The patch this binder covers is mostly helical, with a loop along one edge. Greasy and aromatic side chains give it a water-shy centre, while lysines and acidic residues around them offer charges for a partner to answer. It belongs to a bacteriocin immunity protein from Lactococcus, one of a class that protects bacteria from antimicrobial peptides. The binder is a small helical protein of 77 residues. Everything below, structures and outcomes alike, comes from computer models; no experiment has checked any of it.

Target sequence: MDDKSKELYNMLDSAYNDPEIKGEKELTDLILSAADKLEKECDYVAVISDLSRGISKYYMSHKILPEKMGNIYDYIKPDVAHHQLDSKLLRDQAVASGLMASSYIF

Starting binder sequence: SLWKIVAAIIKAALKAGDLKAIFKGFNKFIEENKDDESEELKDVIDFMIDFYLKMKKGDEKGVEDLMLKAFEEAENN

Co-folded model of the target and the binder:
């Protein structure tokens, strides 16, 4: 794992063991899923995209966010914003070529 | 625009002298818009999370900067 992935993994481990988060199954499941993918897939961008989405969903549903989840959100946010733009551009090009539209017909 | 609604919530709380009332307005906004998938809503939710985190940390300067950002976005959108 590179340095960004190692640091994120350590933050996930710290959050998983935090008393504020420990009883929150939605958050512990999100943390475990992210840590497992980070370890196996080596795709940092996919992991931080899933994390950002899961954290936002938790906040919208519960109206609060534990401190260590907020630290993770702040850590990944610059890279999520940067890579979200790149991914949207690629999806728009795929849709324009008709590949994704063919999938929806079936 | 959704930013005009966000700015209105902040301004109402400031007039009332009750900054915590911002979260009551944000929570109502979230419930009213939770099925919206627009990029504007995603940006507004991100702003609300940042606001929440700054308030929780006691970062008064950060909160002021976020309020000014919301007013600027509302004016430009």
């Amino acid at each position: 794992m590179d340095d960004k992935s190692k640091e994120l993994y350590n933050m996930l481990d710290s959050a998983y063991n935090d008393p504020e988060i420990k009883g929150e199954k939605e958050l512990t499941d999100l943390i475990l899923s992210a840590a497992d993918k980070l370890e196996k897939e080596c795709d940092y961008v996919a992991v931080i995209s899933d994390l950002s989405r899961g954290i936002s969903k938790y906040y919208m549903s519960h109206k609060i966010l534990p401190e260590k989840m907020g630290n993770i959100y702040d850590y990944i946010k610059p890279d999520v914003a940067h890579h979200q733009l790149d991914s949207k551009l690629l999806r728009d090009q795929a849709v324009a070529s008709g590949l994704m539209a063919s999938s929806y017909i079936f | 625009s959704l930013w005009k609604i966000v700015a209105a919530i902040i301004k109402a709380a400031l007039k009332a002298g009750d900054l915590k009332a911002i979260f009551k307005g944000f929570n109502k906004f979230i419930e009213e818009n939770k099925d919206d998938e627009s990029e504007e809503l995603k940006d507004v939710i991100d702003f609300m999370i940042d606001f929440y985190l700054k308030m929780k940390k006691g970062d008064e300067k950060g909160v002021e900067d976020l309020m000014l950002k919301a007013f600027e976005e509302a004016e430009n959108n």

In the starting model, binder helices 2 and 3 do the work. On helix 2, N27, I30 and E31 gather around target K63, with I30 also touching target M60. On helix 3, I45 meets target M60, I49 sits among target S56, Y59 and Y73, and L53 rests on target G70. Binder Y52 lies against target Y59, I64 and L65, and its side chain hydrogen-bonds to the backbone of L65. Charged binder residues surround this core: D46 and D50 pair with target K77, K57 with target D74, and K56 with target E20. Each design below changes two binder residues in the best design so far.

## Design 1: D46->R and L53->M

What happens when helix 3 swaps an acid for a base at D46, and one greasy side chain for another at L53?

Prediction: binding is much weaker, and the starting design stays the best so far. D46 had a hydrogen bond to target Y73 and a salt bridge with target K77, while L53 touched target G70. The model cannot place the new binder reliably, so no new contacts can be read. A likely factor is R46 bringing positive charge towards K77, though L53->M may share the blame.

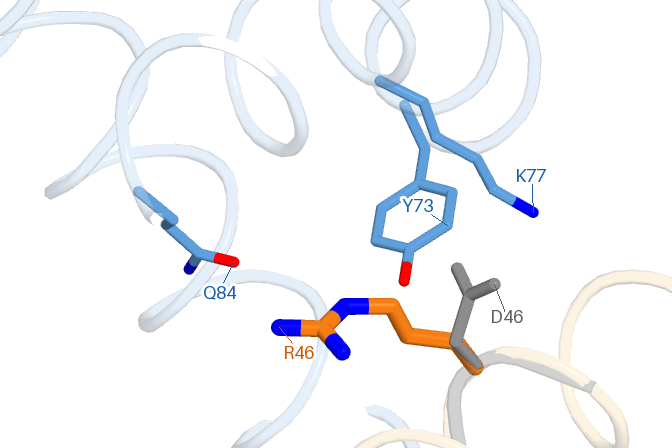
Close-up of D46->R, laid onto the earlier design's pose, with target residues Y73, K77 and Q84; the old side chain is gray, the new one orange and the target blue. Dashes in these pictures mark polar contacts in a single prediction; the text counts only contacts that most of the models share.

## Design 2: D46->Y and Y52->E

Can helix 3 take an aromatic ring at position 46 while giving one up for an acid at position 52?

Prediction: affinity decreases sharply, so nothing is carried forward. D46 loses the charge that paired with target K77. Y52 loses the ring that lay against target Y59, I64 and L65. No trustworthy placement emerges for either new side chain. Putting a charge into Y52's largely greasy surroundings probably hurts, but the two substitutions cannot be separated.

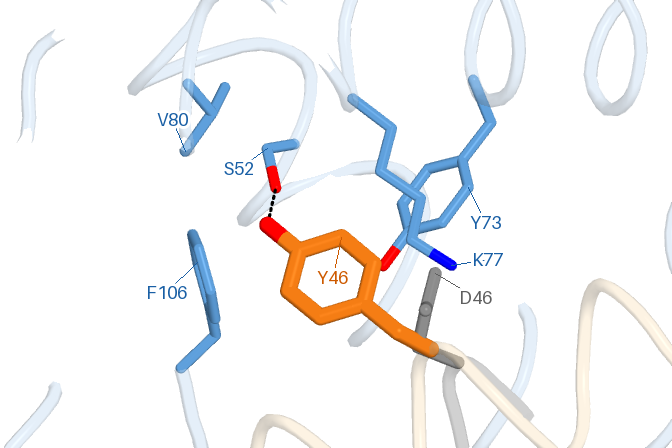
Close-up of D46->Y, with target residues S52, Y73, K77, V80 and F106.

## Design 3: D46->L and D50->E

Suppose one helix 3 acid becomes greasy and another merely grows longer. Does the interface tolerate it?

Prediction: binding is much weaker, and the best design so far is unchanged. Both original aspartates formed salt bridges with target K77, and D46 also hydrogen-bonded to target Y73. The modelled pose is too uncertain to show what replaces them. L46 cannot answer the lysine's charge, which may matter; E50 keeps its charge, so its own effect remains open.

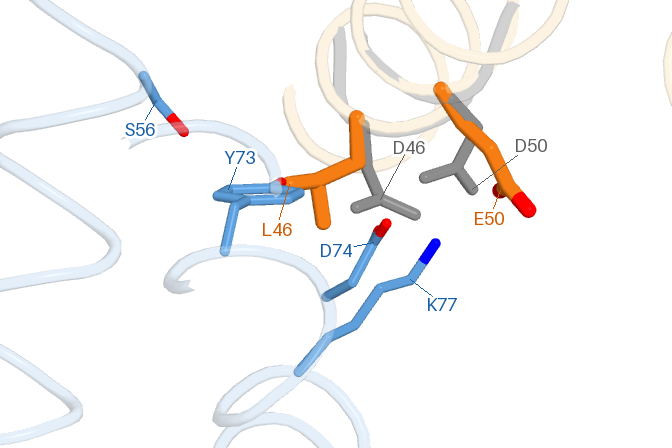
Close-up of D46->L and D50->E, laid onto the earlier design's pose, with target residues S56, Y73, D74 and K77.

## Design 4: I49->T and Y52->G

How much side chain does the middle of helix 3 need, if I49 becomes smaller and more polar and Y52 is stripped to glycine?

Prediction: there is a large drop in affinity, and both substitutions are dropped. I49 had filled the space beside target S56, Y59 and Y73, and Y52 had covered target Y59, I64 and L65. The new binder has no dependable position on the target. The likeliest reading is that too much greasy surface is lost, with the two contributions left unresolved.

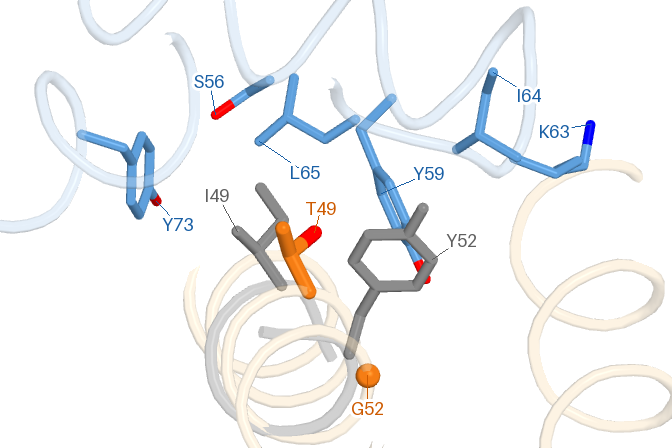
Close-up of I49->T and Y52->G, laid onto the earlier design's pose, with target residues S56, Y59, K63, I64, L65 and Y73.

## Design 5: E31->F and D50->N

Can the binder give up two negative charges, one on helix 2 for a ring and one on helix 3 for an amide?

Prediction: binding is much weaker, so E31 and D50 stay. E31 had a salt bridge with target K63, but F31 finds no lasting partner. N50 still touches target K77 and hydrogen-bonds to it, without the salt bridge. Two neighbours suffer as well: I30 leaves K63, and D46 loses its salt bridge with K77. Fewer negative charges near these lysines is a plausible cause.

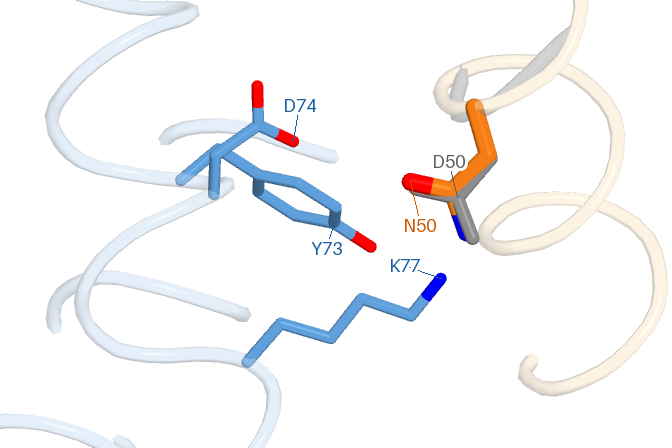
Close-up of D50->N, with the old binder laid onto the new pose and target residues Y73, D74 and K77.

## Design 6: N27->E and K56->N

Would an added acid on helix 2 make up for a lost base on helix 3?

Prediction: binding is weaker, though the fall is smaller than in the designs above, and neither substitution is kept. E27 still touches target K63, as N27 did, with no salt bridge in the model. K56 had paired with target E20 and hydrogen-bonded through its side chain to the backbone of target L65; N56 keeps neither contact. Its shorter, uncharged side chain probably explains that loss.

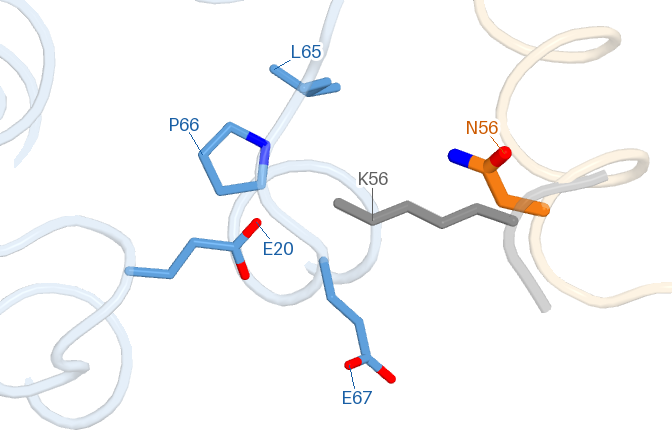
Close-up of K56->N, with target residues E20, L65, P66 and E67.

## Design 7: A12->K and K42->E

What if the changes fall away from the target, adding a base on helix 1 and reversing a charge on helix 3?

Prediction: affinity increases. This becomes the best design so far, and K12 and E42 are carried forward. Neither position has a steady contact with the target before or after, so the contacts do not explain the gain. Nor can it be assigned to one of the pair.

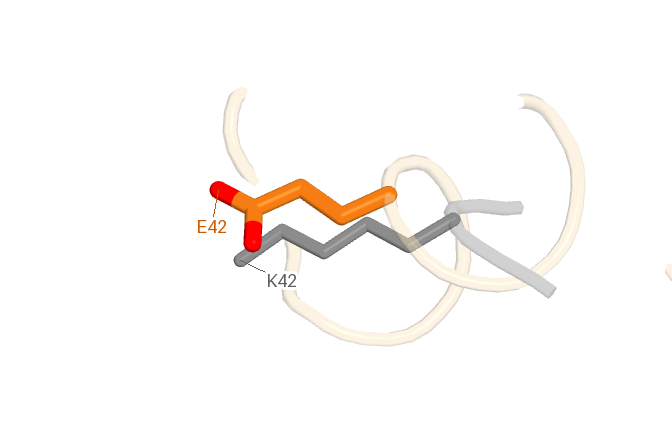
Close-up of K42->E, with no target residue close enough to be drawn.

## Design 8: D50->F and K56->Y

Starting now from the binder with K12 and E42, can two aromatic rings replace two charges on helix 3?

Prediction: binding is weaker, and the best design so far holds its place. F50 lies against target Y73 and K77, but the salt bridge between D50 and K77 is gone. Y56 reaches target E67 and gives up K56's hydrogen bond to the backbone of L65. New contact apparently does not repay the polar and charged ones lost.

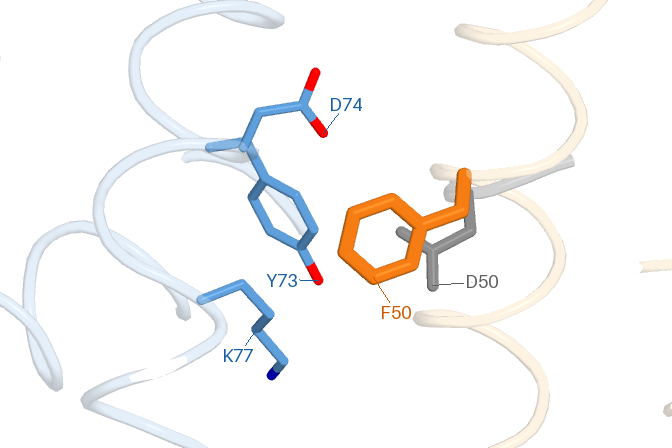
Close-up of D50->F, with target residues Y73, D74 and K77.

## Design 9: Y52->W and L53->A

Does a larger ring at position 52 work beside a smaller side chain at position 53?

Prediction: affinity decreases sharply, and Y52 and L53 remain. Y52 had contacts with target Y59, I64 and L65, plus its hydrogen bond to the L65 backbone; L53 had touched target G70. The model gives no reliable pose in exchange. W52 is still aromatic, so a ring alone seems insufficient here, perhaps because tryptophan is bulkier. L53->A may add to the damage.

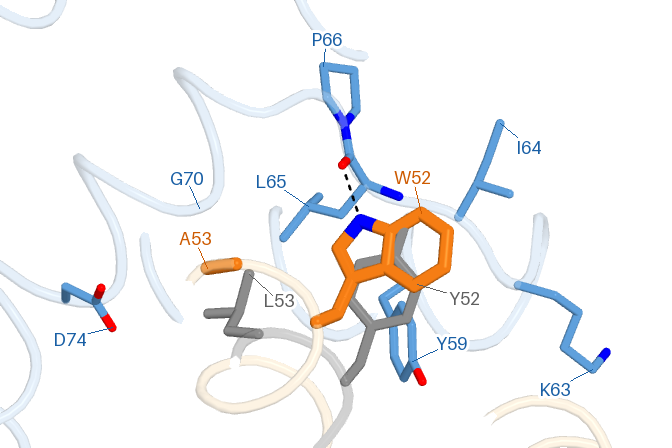
Close-up of Y52->W and L53->A, with target residues Y59, K63, I64, L65, P66, G70 and D74.

## Design 10: E31->V and D46->G

What remains if both E31 on helix 2 and D46 on helix 3 lose their acidic groups?

Prediction: binding is weaker, and the substitutions go no further. V31 only grazes target K63, where E31 had a salt bridge. G46 has slight contact with target Y73 and K77, in place of a hydrogen bond and a salt bridge. Uncharged replacements cannot pair with the two lysines, a reasonable explanation for the pair but not for either one alone.

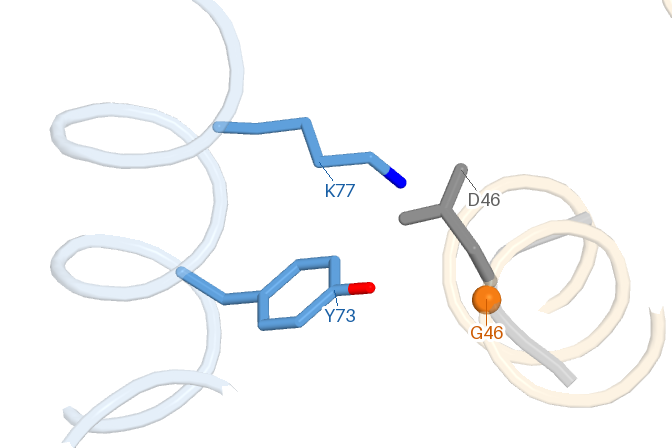
Close-up of D46->G, with target residues Y73 and K77.

## Design 11: E31->I and Y52->R

Could a greasy side chain serve at position 31 while a long, positive one takes over at position 52?

Prediction: binding is much weaker, and the best design so far does not change. The old E31 paired with target K63, and the old Y52 covered target Y59, I64 and L65. Neither replacement can be placed with confidence. R52 probably suits this spot poorly, since it brings charge in place of a ring, but E31->I also removes a favourable charge.

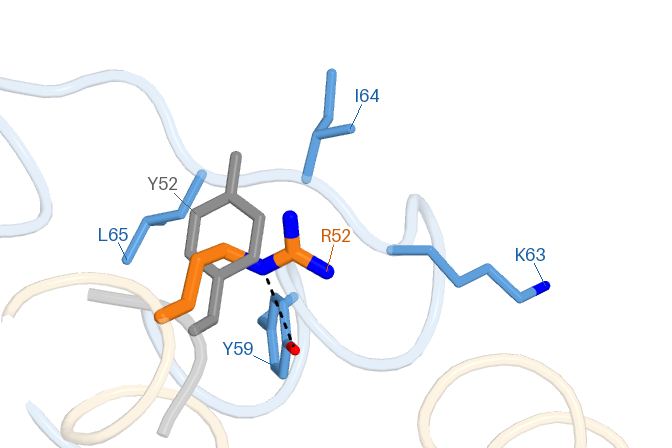
Close-up of Y52->R, with target residues Y59, K63, I64 and L65.

## Design 12: E31->Q and D46->A

Is a polar, uncharged Q31 enough when D46 is also cut back to alanine?

Prediction: affinity decreases, so both original acids are retained. Q31 stays against target K63 and hydrogen-bonds to it, but the salt bridge is gone. A46 makes only slight contact with target Y73 and K77. I30 also loses its contact with K63. As one possible reason, the binder again has less negative charge to offer the two lysines.

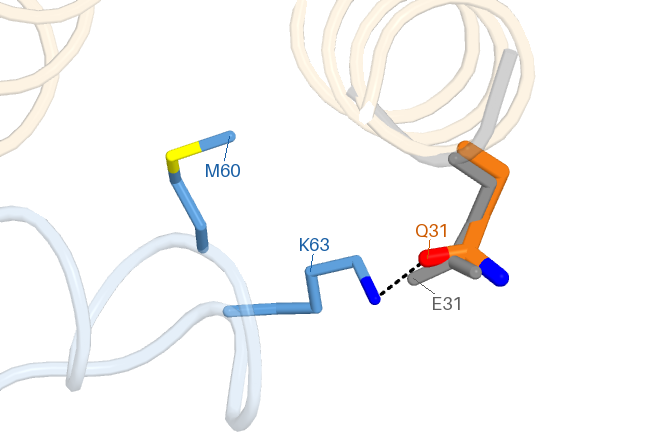
Close-up of E31->Q, with target residues M60 and K63.

## Design 13: M48->A and K56->R

Will helix 3 accept a smaller M48 together with a different positive side chain at position 56?

Prediction: binding is much weaker, and neither substitution is adopted. Yet R56 keeps the side-chain hydrogen bond to the L65 backbone and gains a salt bridge with target E20. A48 has the same faint contact with target Y59 that M48 had. The one listed loss is I30's contact with K63, which hardly accounts for so large a fall. The contacts leave this result largely unexplained.

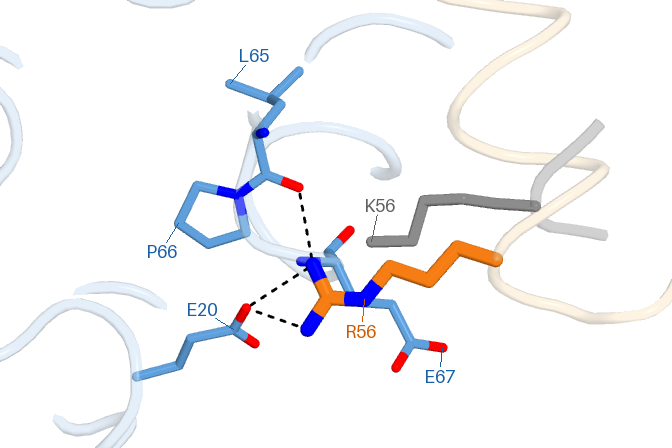
Close-up of K56->R, with target residues E20, L65, P66 and E67.

## Design 14: I30->D and Y52->F

What if I30 on helix 2 becomes acidic, while Y52 loses only its hydroxyl?

Prediction: affinity falls steeply, and the best design so far stands. I30 had rested against target Y59, M60 and K63. Y52 had both its greasy contacts and its hydrogen bond to the L65 backbone. No believable pose survives. D30 puts charge beside greasy residues, and F52 cannot make the hydrogen bond; either could contribute.

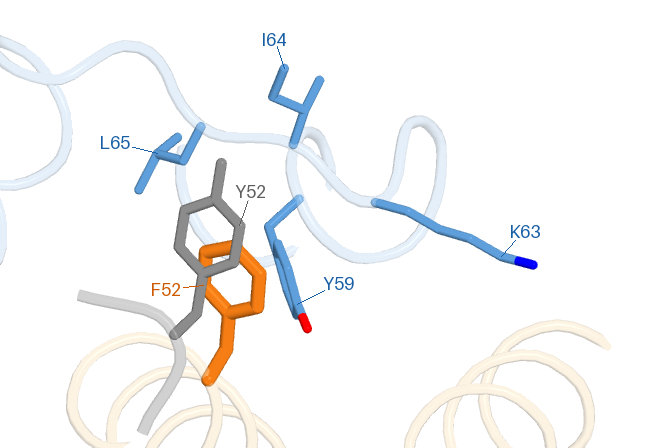
Close-up of Y52->F, with target residues Y59, K63, I64 and L65.

## Design 15: K20->E and L41->F

Can a charge reversal at K20 on helix 2 and a ring at L41 on helix 3 change anything, when neither residue starts at the interface?

Prediction: binding is stronger. This is the new best design so far, and E20 and F41 join K12 and E42. F41 now touches target M60, where L41 had no steady contact; binder E20 still has none. The added greasy contact may help, but K20->E was changed at the same time, so the credit stays shared.

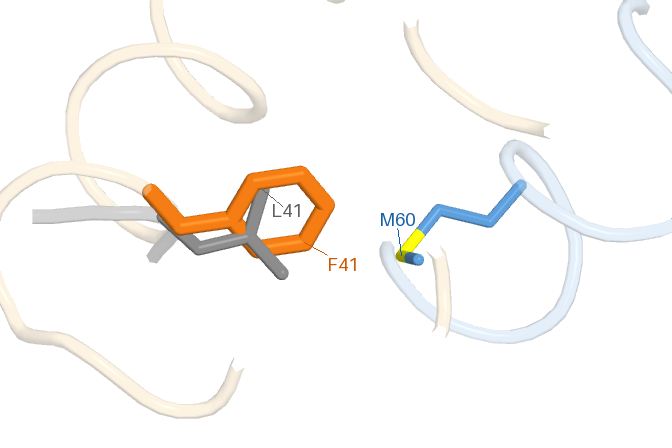
Close-up of L41->F, with target residue M60.

## Design 16: E64->K and L68->E

On helix 4, what do a reversed charge and a newly acidic residue do?

Prediction: affinity is about the same, and the best design so far is kept as it was. Neither position has a steady contact with the target, before or after. That fits the flat result, although distance alone does not guarantee it.

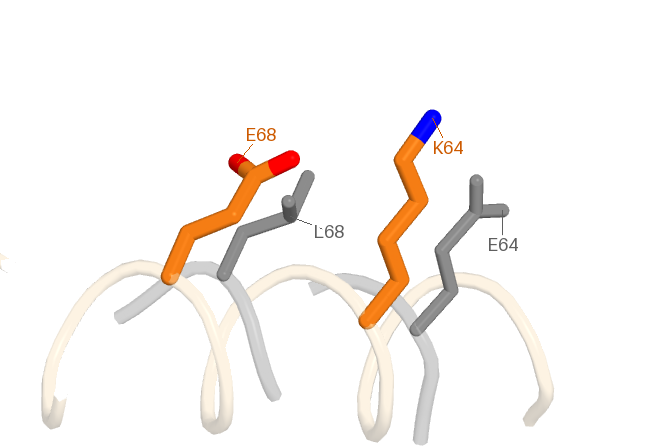
Close-up of E64->K and L68->E, with no target residue close enough to be drawn.

## Design 17: V6->I and K11->I

Does helix 1 gain from two isoleucines, one replacing a similar side chain and the other a lysine?

Prediction: binding is essentially unchanged, and neither substitution is carried forward. Both positions lack steady target contacts with either side chain, so the interface offers no reason for a shift.

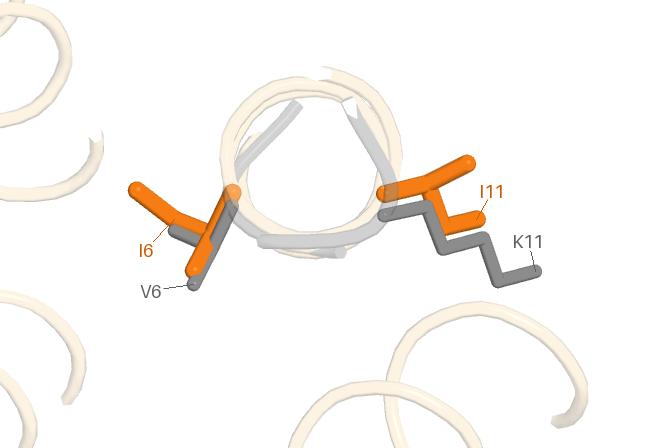
Close-up of V6->I and K11->I, with no target residue close enough to be drawn.

## What this target wants from a binder

The overall best is the design carrying A12->K, K20->E, L41->F and K42->E, with predicted binding stronger than at the start.

Final binder sequence: SLWKIVAAIIKKALKAGDLEAIFKGFNKFIEENKDDESEEFEDVIDFMIDFYLKMKKGDEKGVEDLMLKAFEEAENN

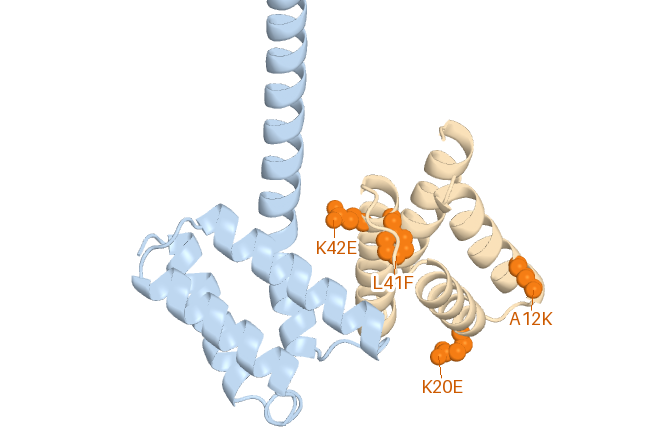
The whole final complex, with the target pale blue, the binder pale orange and the side chains that differ from the start shown as orange spheres.

The predictions favor a greasy, aromatic centre on helix 3. Y52 is the clearest case: E, G, W, R and F all accompany much weaker predicted binding, which favors tyrosine's combination of ring and hydroxyl, though a second substitution was always present. I49, L53 and helix 2's I30 also appear to suit greasy side chains, on thinner evidence. F41 may extend this surface to target M60.

Around that centre, the predictions favor acids facing the target's lysines: E31 towards K63, and D46 towards K77. No replacement tried at either position helps, even when Q31 keeps a hydrogen bond. D50 also looks best left alone, although its salt bridge with K77 is absent from the final model. K57 pairs with target D74 but was never varied. K56 is worth keeping too, for reasons the contacts only partly show, since even arginine comes with a large loss.

What to avoid, then, is removing negative charge near K63 and K77, or placing charge where Y52 and I30 meet greasy residues. Positions away from the target deserve a look as well: A12->K with K42->E improves the prediction without any new contact, while the changes tried on helix 4 make no clear difference.